User: The target is a thiol-disulfide isomerase from Candidatus Kinetoplastibacterium: MLLYPNKDKLLNKEKDCYLILCFCADWCNTCRQYKQKLSILSDQLKRHMFYWIDIEDNYEFIGDEDIINFPTLLVQIDKKTVFYGNIDSNIDHLSMVIKTISIDSNHIKTKLPNVWKMLEL

The starting design is a 64-residue minibinder: SEFEEEKAEFLEEFFENFPDLLEKFKEEDSEEAEEKLEEAEDADSEKEFRAVLLEFLMKMFRSN

How does it sit?

Expert: All structures and binding outcomes here are computational estimates, not measurements. The binder's first and third helices lie against a target helix and its neighboring strand and loops. Binder Phe14, Phe18, Leu21 and Leu57 surround target Met96, while Leu53 and Leu54 cover target Thr100. At one end, binder Arg50 hydrogen-bonds to the target backbone at Lys99 and Thr100. At the other, binder Phe61 rests on target His93 and Met96 and forms a backbone hydrogen bond with Asp88.

User: What does L21I+L57S+F61A do to the binder?

Expert: Predicted affinity is lower. Ser57 and Ala61 still touch the target, but Ala61 no longer reaches its Met96, and binder Lys24 loses a salt bridge to target Asp88. Ile21's wider contacts probably cannot replace so much hydrophobic bulk.

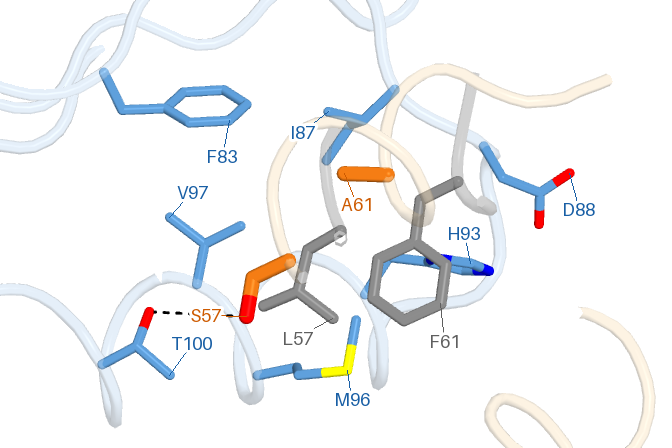
F61A and L57S near target His93, Met96 and Val97, with old side chains gray, new ones orange and target residues blue. Dashes in these pictures mark polar contacts in a single prediction; the description keeps to bonds found in a majority of the models.

User: And D20E+K47R+R50L?

Expert: The modelled interface deteriorates sharply, leaving no reliable pose. Leucine cannot make Arg50's side-chain hydrogen bonds to the target backbone, a plausible cause, though the other mutations may contribute.

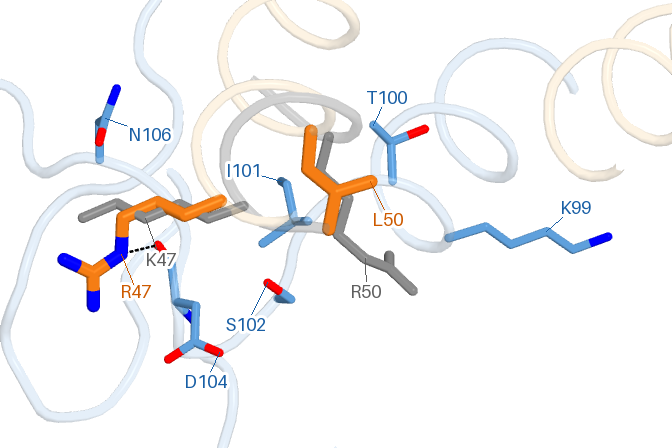
R50L and K47R near target Lys99, Thr100 and Asp104.

User: How about D20Y+F61Y?

Expert: This mutant has lower predicted affinity. Tyr20 removes a negative charge near target Asp92 and touches Asn90. However, Tyr61 lacks Phe61's Met96 contact and backbone bond, and binder Ser63 loses a hydrogen bond to target Asn86. The added hydroxyl may shift the ring's fit.

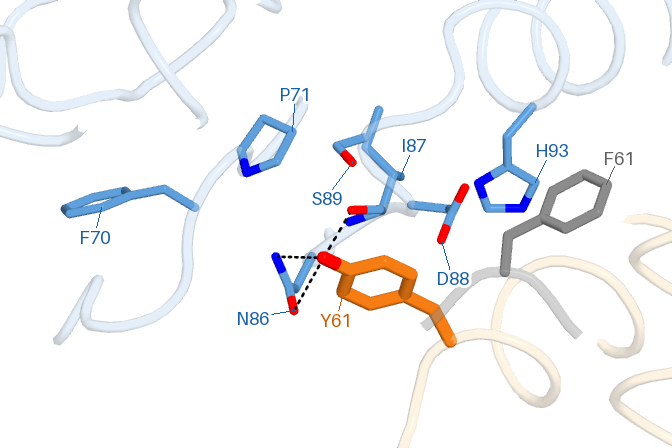
F61Y beside target Ile87, Asp88 and His93.

User: What happens with L21T+L54W+R62H?

Expert: Predicted affinity is far lower, and the placement becomes uncertain. Tryptophan may be too bulky where Leu54 meets target Thr100 and Ile101, while Thr21 offers Met96 less hydrophobic surface. Arg62 only grazes the target in the incumbent.

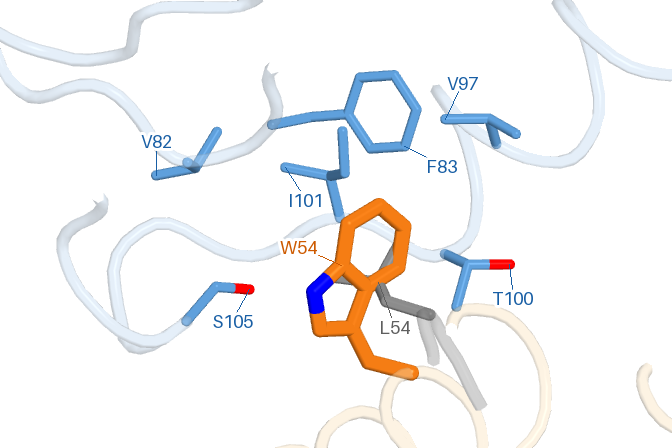
L54W near target Phe83, Thr100 and Ile101.

User: And F14K+L21G+L57V?

Expert: The modelled interface deteriorates badly, with no dependable pose. All three original side chains touch target Met96. Substituting a charge, a glycine and a shorter branch probably strips away its nonpolar cover.

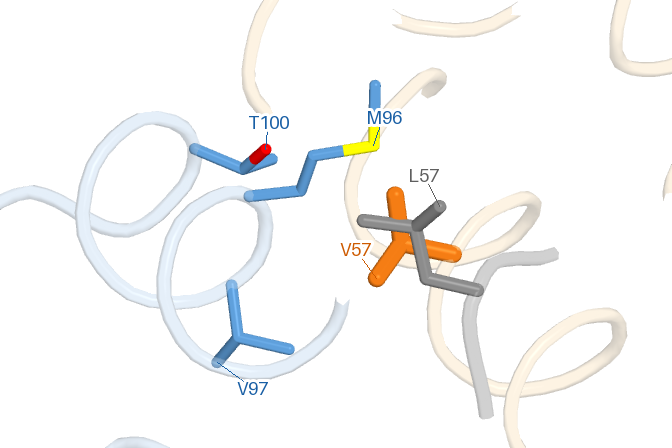
L57V beside target Met96, Val97 and Thr100.

User: What about D20E+R50T+F61W?

Expert: Predicted affinity is much lower, and no convincing pose emerges. Threonine is probably too short to replace Arg50's hydrogen bonds, tryptophan may crowd target His93, and Glu20 retains the negative charge that lies near target Asp92.

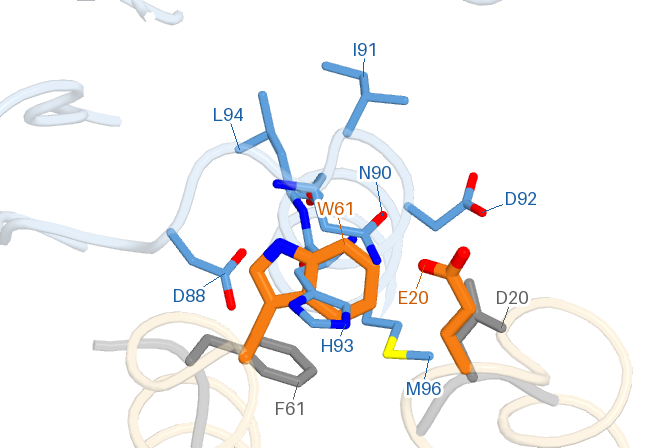
F61W and D20E, laid onto the incumbent's pose, near target Asp88, Asp92 and His93.

User: What does E12K+E46D do?

Expert: Predicted affinity is higher, so this becomes the incumbent. Neither position touches the target steadily, before or after. Elsewhere, binder Lys47 settles against target Asp104, binder Asp20 no longer sits close to target Asp92, and Arg50 leaves target Ser102. Any benefit seems indirect.

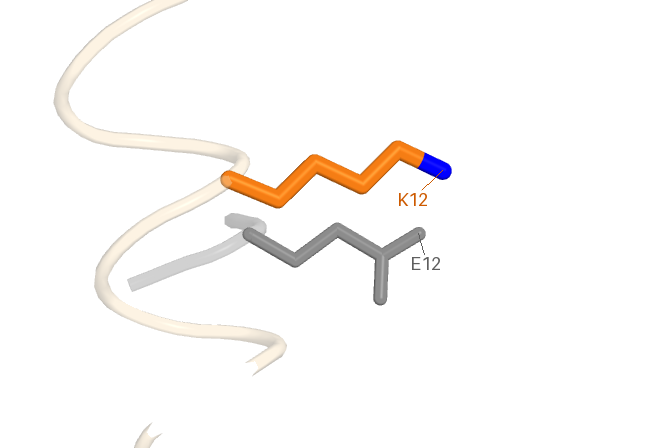
E12K, with no target residue close enough to show.

User: And F10S+R62N?

Expert: The modelled interface deteriorates. Binder Phe10 lies against target Lys99 in the incumbent, and little serine loses that contact. Position 62 stays peripheral, so the missing ring is the likelier explanation.

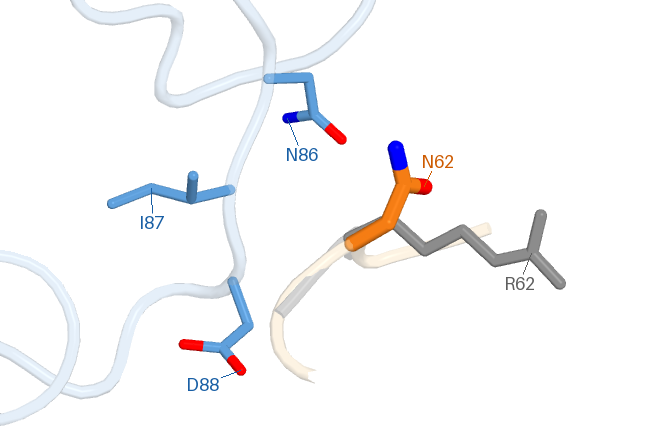
R62N near target Asn86, Ile87 and Asp88.

User: How does L53N+F61L+S63L fare?

Expert: Its predicted affinity is far lower, with no trustworthy pose. Asn53 makes a hydrophobic contact with target Thr100 polar, Leu61 removes the ring against His93, and Leu63 lacks the hydroxyl that bonds to Asn86. Their effects cannot be separated.

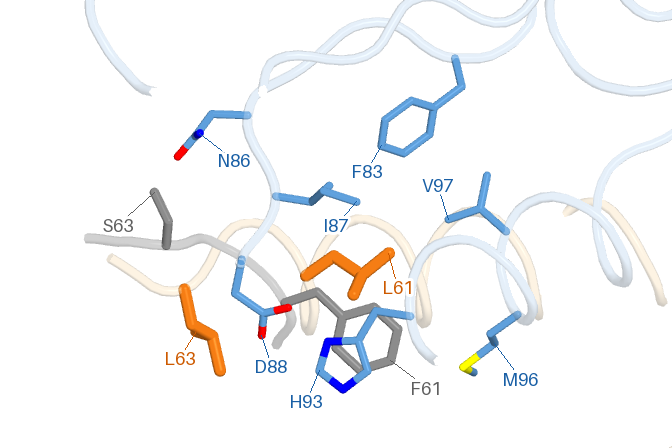
F61L and S63L near target Asn86, Asp88 and His93.

User: What about F10V+N17P?

Expert: Predicted affinity is lower. Valine, like serine, loses the contact with target Lys99, suggesting that position 10 needs reach. Pro17 makes no steady contact, just as Asn17 makes none, but may distort the first helix.

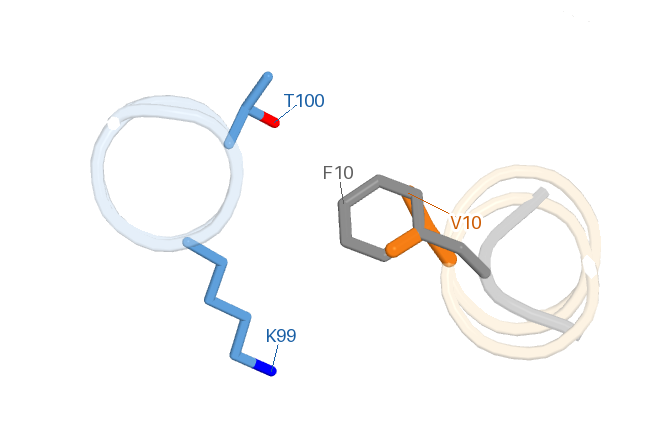
F10V near target Lys99 and Thr100.

User: And K47E+R50N+A51H?

Expert: The modelled interface deteriorates severely, and the pose is unresolved. Glu47 would bring a like charge to target Asp104, and Asn50 probably cannot reach the backbone that Arg50 bonds. His51 adds bulk where alanine only brushes target Asn106.

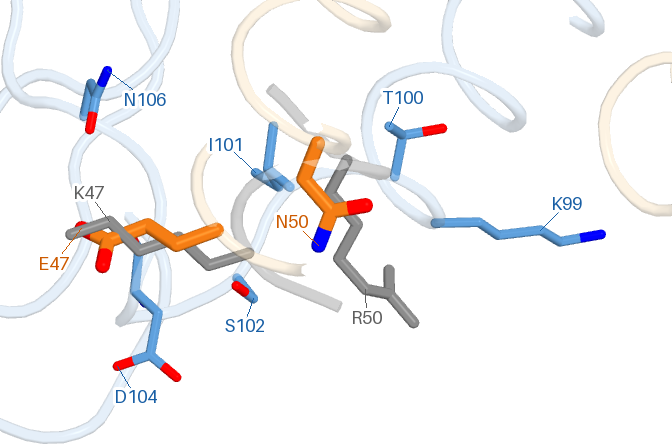
R50N and K47E near target Lys99, Thr100 and Asp104.

User: What comes of E13A+R50E+L54F?

Expert: Much lower predicted affinity, without a reliable pose. Ala13 cannot keep Glu13's salt bridge to target Lys99, and Glu50 cannot donate Arg50's hydrogen bonds. Phe54 may also crowd target Val97, Thr100 and Ile101.

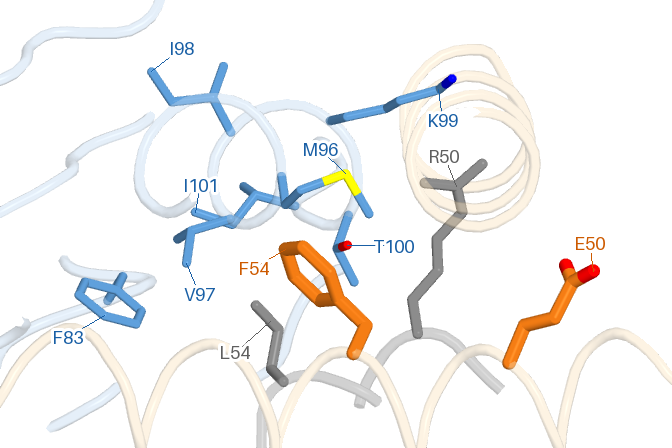
R50E and L54F, laid onto the incumbent's pose, near target Lys99, Thr100 and Ile101.

User: And K47N+L53M+F61N?

Expert: Predicted affinity is far lower here too, and the placement is doubtful. Polar Asn61 seems ill suited to Phe61's site among target Ile87, His93 and Met96. Asn47 also gives up the positive charge beside Asp104, while Met53 alters the contact with Thr100.

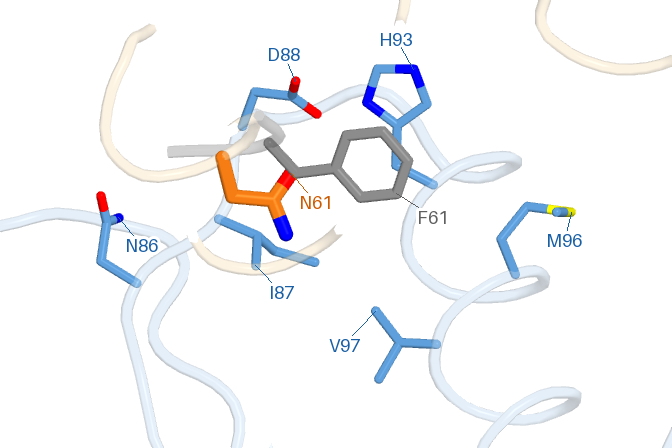
F61N, laid onto the incumbent's pose, near target Ile87, His93 and Met96.

User: How about F10M+F18M+F61L?

Expert: Predicted affinity is about the same, and the incumbent stays. Met10 extends from target Lys99 to Met96 and Thr100, and Met18 reaches His93 and Met96, where the incumbent's Phe18 makes no steady contact. Leu61 keeps Ile87 and His93 but loses Met96 and the Asp88 bond. Gains and losses may cancel.

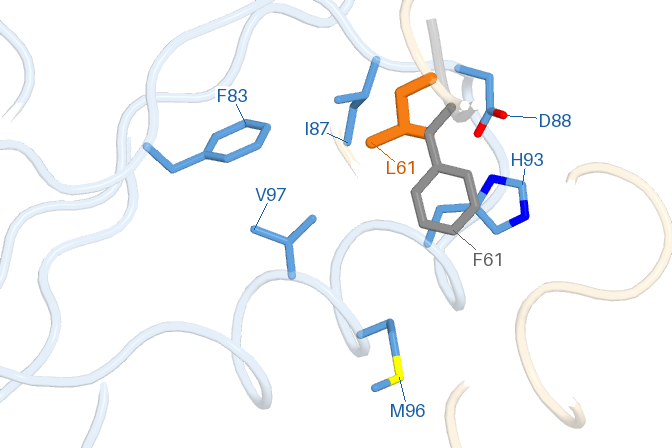
F61L beside target Ile87, His93 and Met96.

User: What does F10L+F61D+N64R do?

Expert: The modelled interface deteriorates greatly. Asp61 loses all of Phe61's steady contacts, probably because a carboxylate suits neither the hydrophobic patch nor nearby target Asp88. Leu10 trades target Lys99 for Met96, and position 64 stays clear of the target.

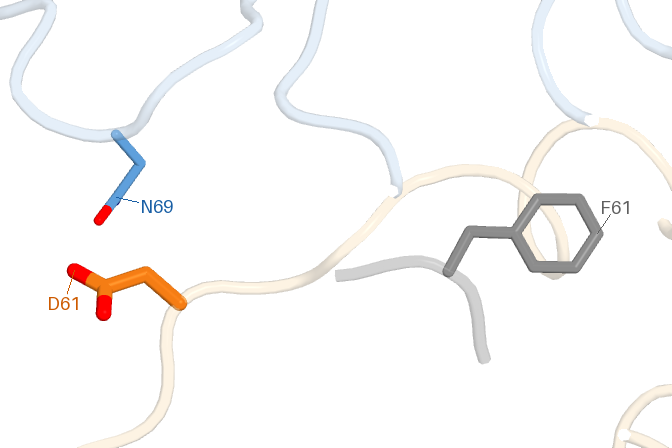
F61D near target Asn69, with the old binder laid onto the new pose.

User: And F10M+N17I+L57M?

Expert: Predicted affinity is far higher, making this the incumbent. Ile17 meets target Asp92, His93 and Met96, with a backbone hydrogen bond to His93, where asparagine has no steady contact. Met57 adds Thr100 to leucine's Met96 and Val97, and Met10 moves from Lys99 to Met96 and Thr100. Broader hydrophobic cover probably outweighs the loss of Phe14's Met96 contact and Phe61's Asp88 bond, though no single mutation can take the credit.

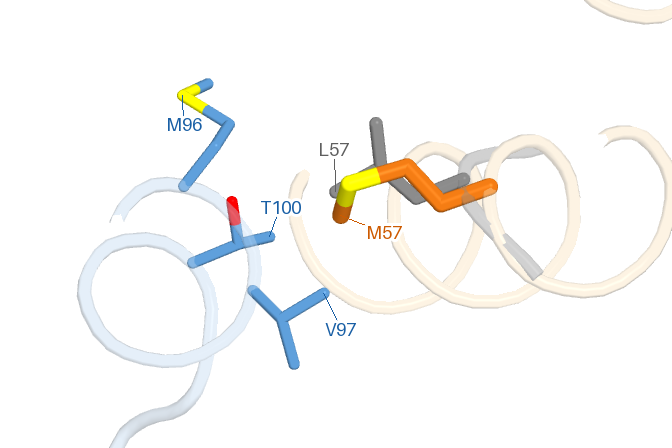
L57M against target Met96, Val97 and Thr100.

User: What about E35R+K47R+R62A?

Expert: The modelled interface is essentially unchanged in quality, so the incumbent stands. Arg47 keeps lysine's contact with target Asp104 and adds hydrogen bonds to its backbone and to Asn106. Positions 35 and 62 make no steady contact either way, and the contacts do not explain why the new bonds bring no gain.

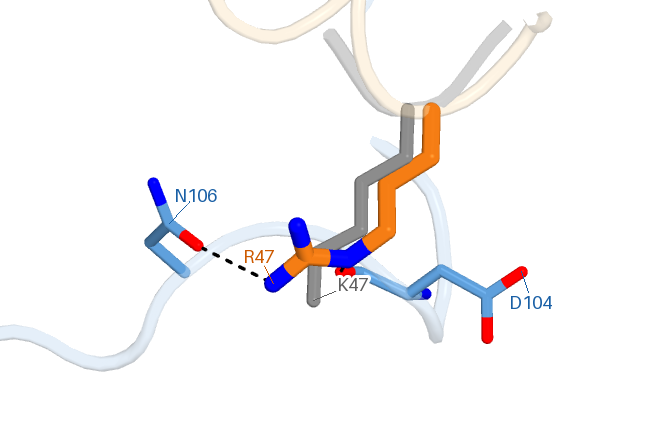
K47R beside target Asp104 and Asn106.

User: And E38R+K47R+M58A?

Expert: The modelled interface improves, and this mutant becomes the incumbent. Arg47 makes those same bonds, and position 38 stays off the interface. Ala58 nearly gives up Met58's contact with target Phe83, while binder Phe61 gains a backbone hydrogen bond to target Asn86. The smaller side chain may let the helix settle, but none of these mutations is isolated.

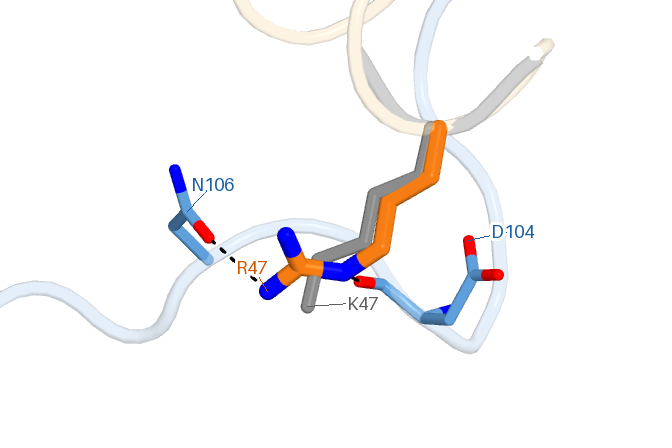
K47R next to target Asp104 and Asn106.

User: Which design is best overall?

Expert: That last mutant, which carries F10M+E12K+N17I+E38R+E46D+K47R+L57M+M58A. Its predicted affinity is far higher than the starting design's, and its interface is modelled with confidence.

Its sequence is: SEFEEEKAEMLKEFFEIFPDLLEKFKEEDSEEAEEKLREAEDADSDREFRAVLLEFMAKMFRSN

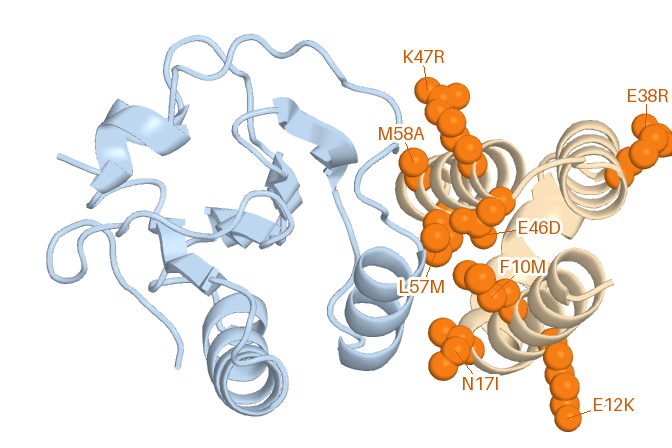
The final complex, with the target pale blue, the binder pale orange and side chains that differ from the start as orange spheres.

User: What does this target want from a binder?

Expert: The predictions favor hydrophobic cover along the target helix from His93 to Thr100. The binder supplies it with a long side chain at 10, isoleucine at 17, phenylalanine at 18, leucines at 53 and 54, and methionine at 57. Phe61 fills the site by target Ile87 and His93, although leucine is tolerated there in one combination.

Polar contacts line the edge. Binder Glu13 pairs with target Lys99, Arg47 bonds to Asp104 and Asn106, and Arg50 bonds to the backbone of Lys99 and Thr100. Every mutant replacing Arg50 has far lower predicted affinity.

The predictions disfavor short side chains at 10, aromatics at 54, small or polar residues at 61, a negative charge at 47 and thinner cover over target Met96. Because mutations always come in groups, each preference remains an inference.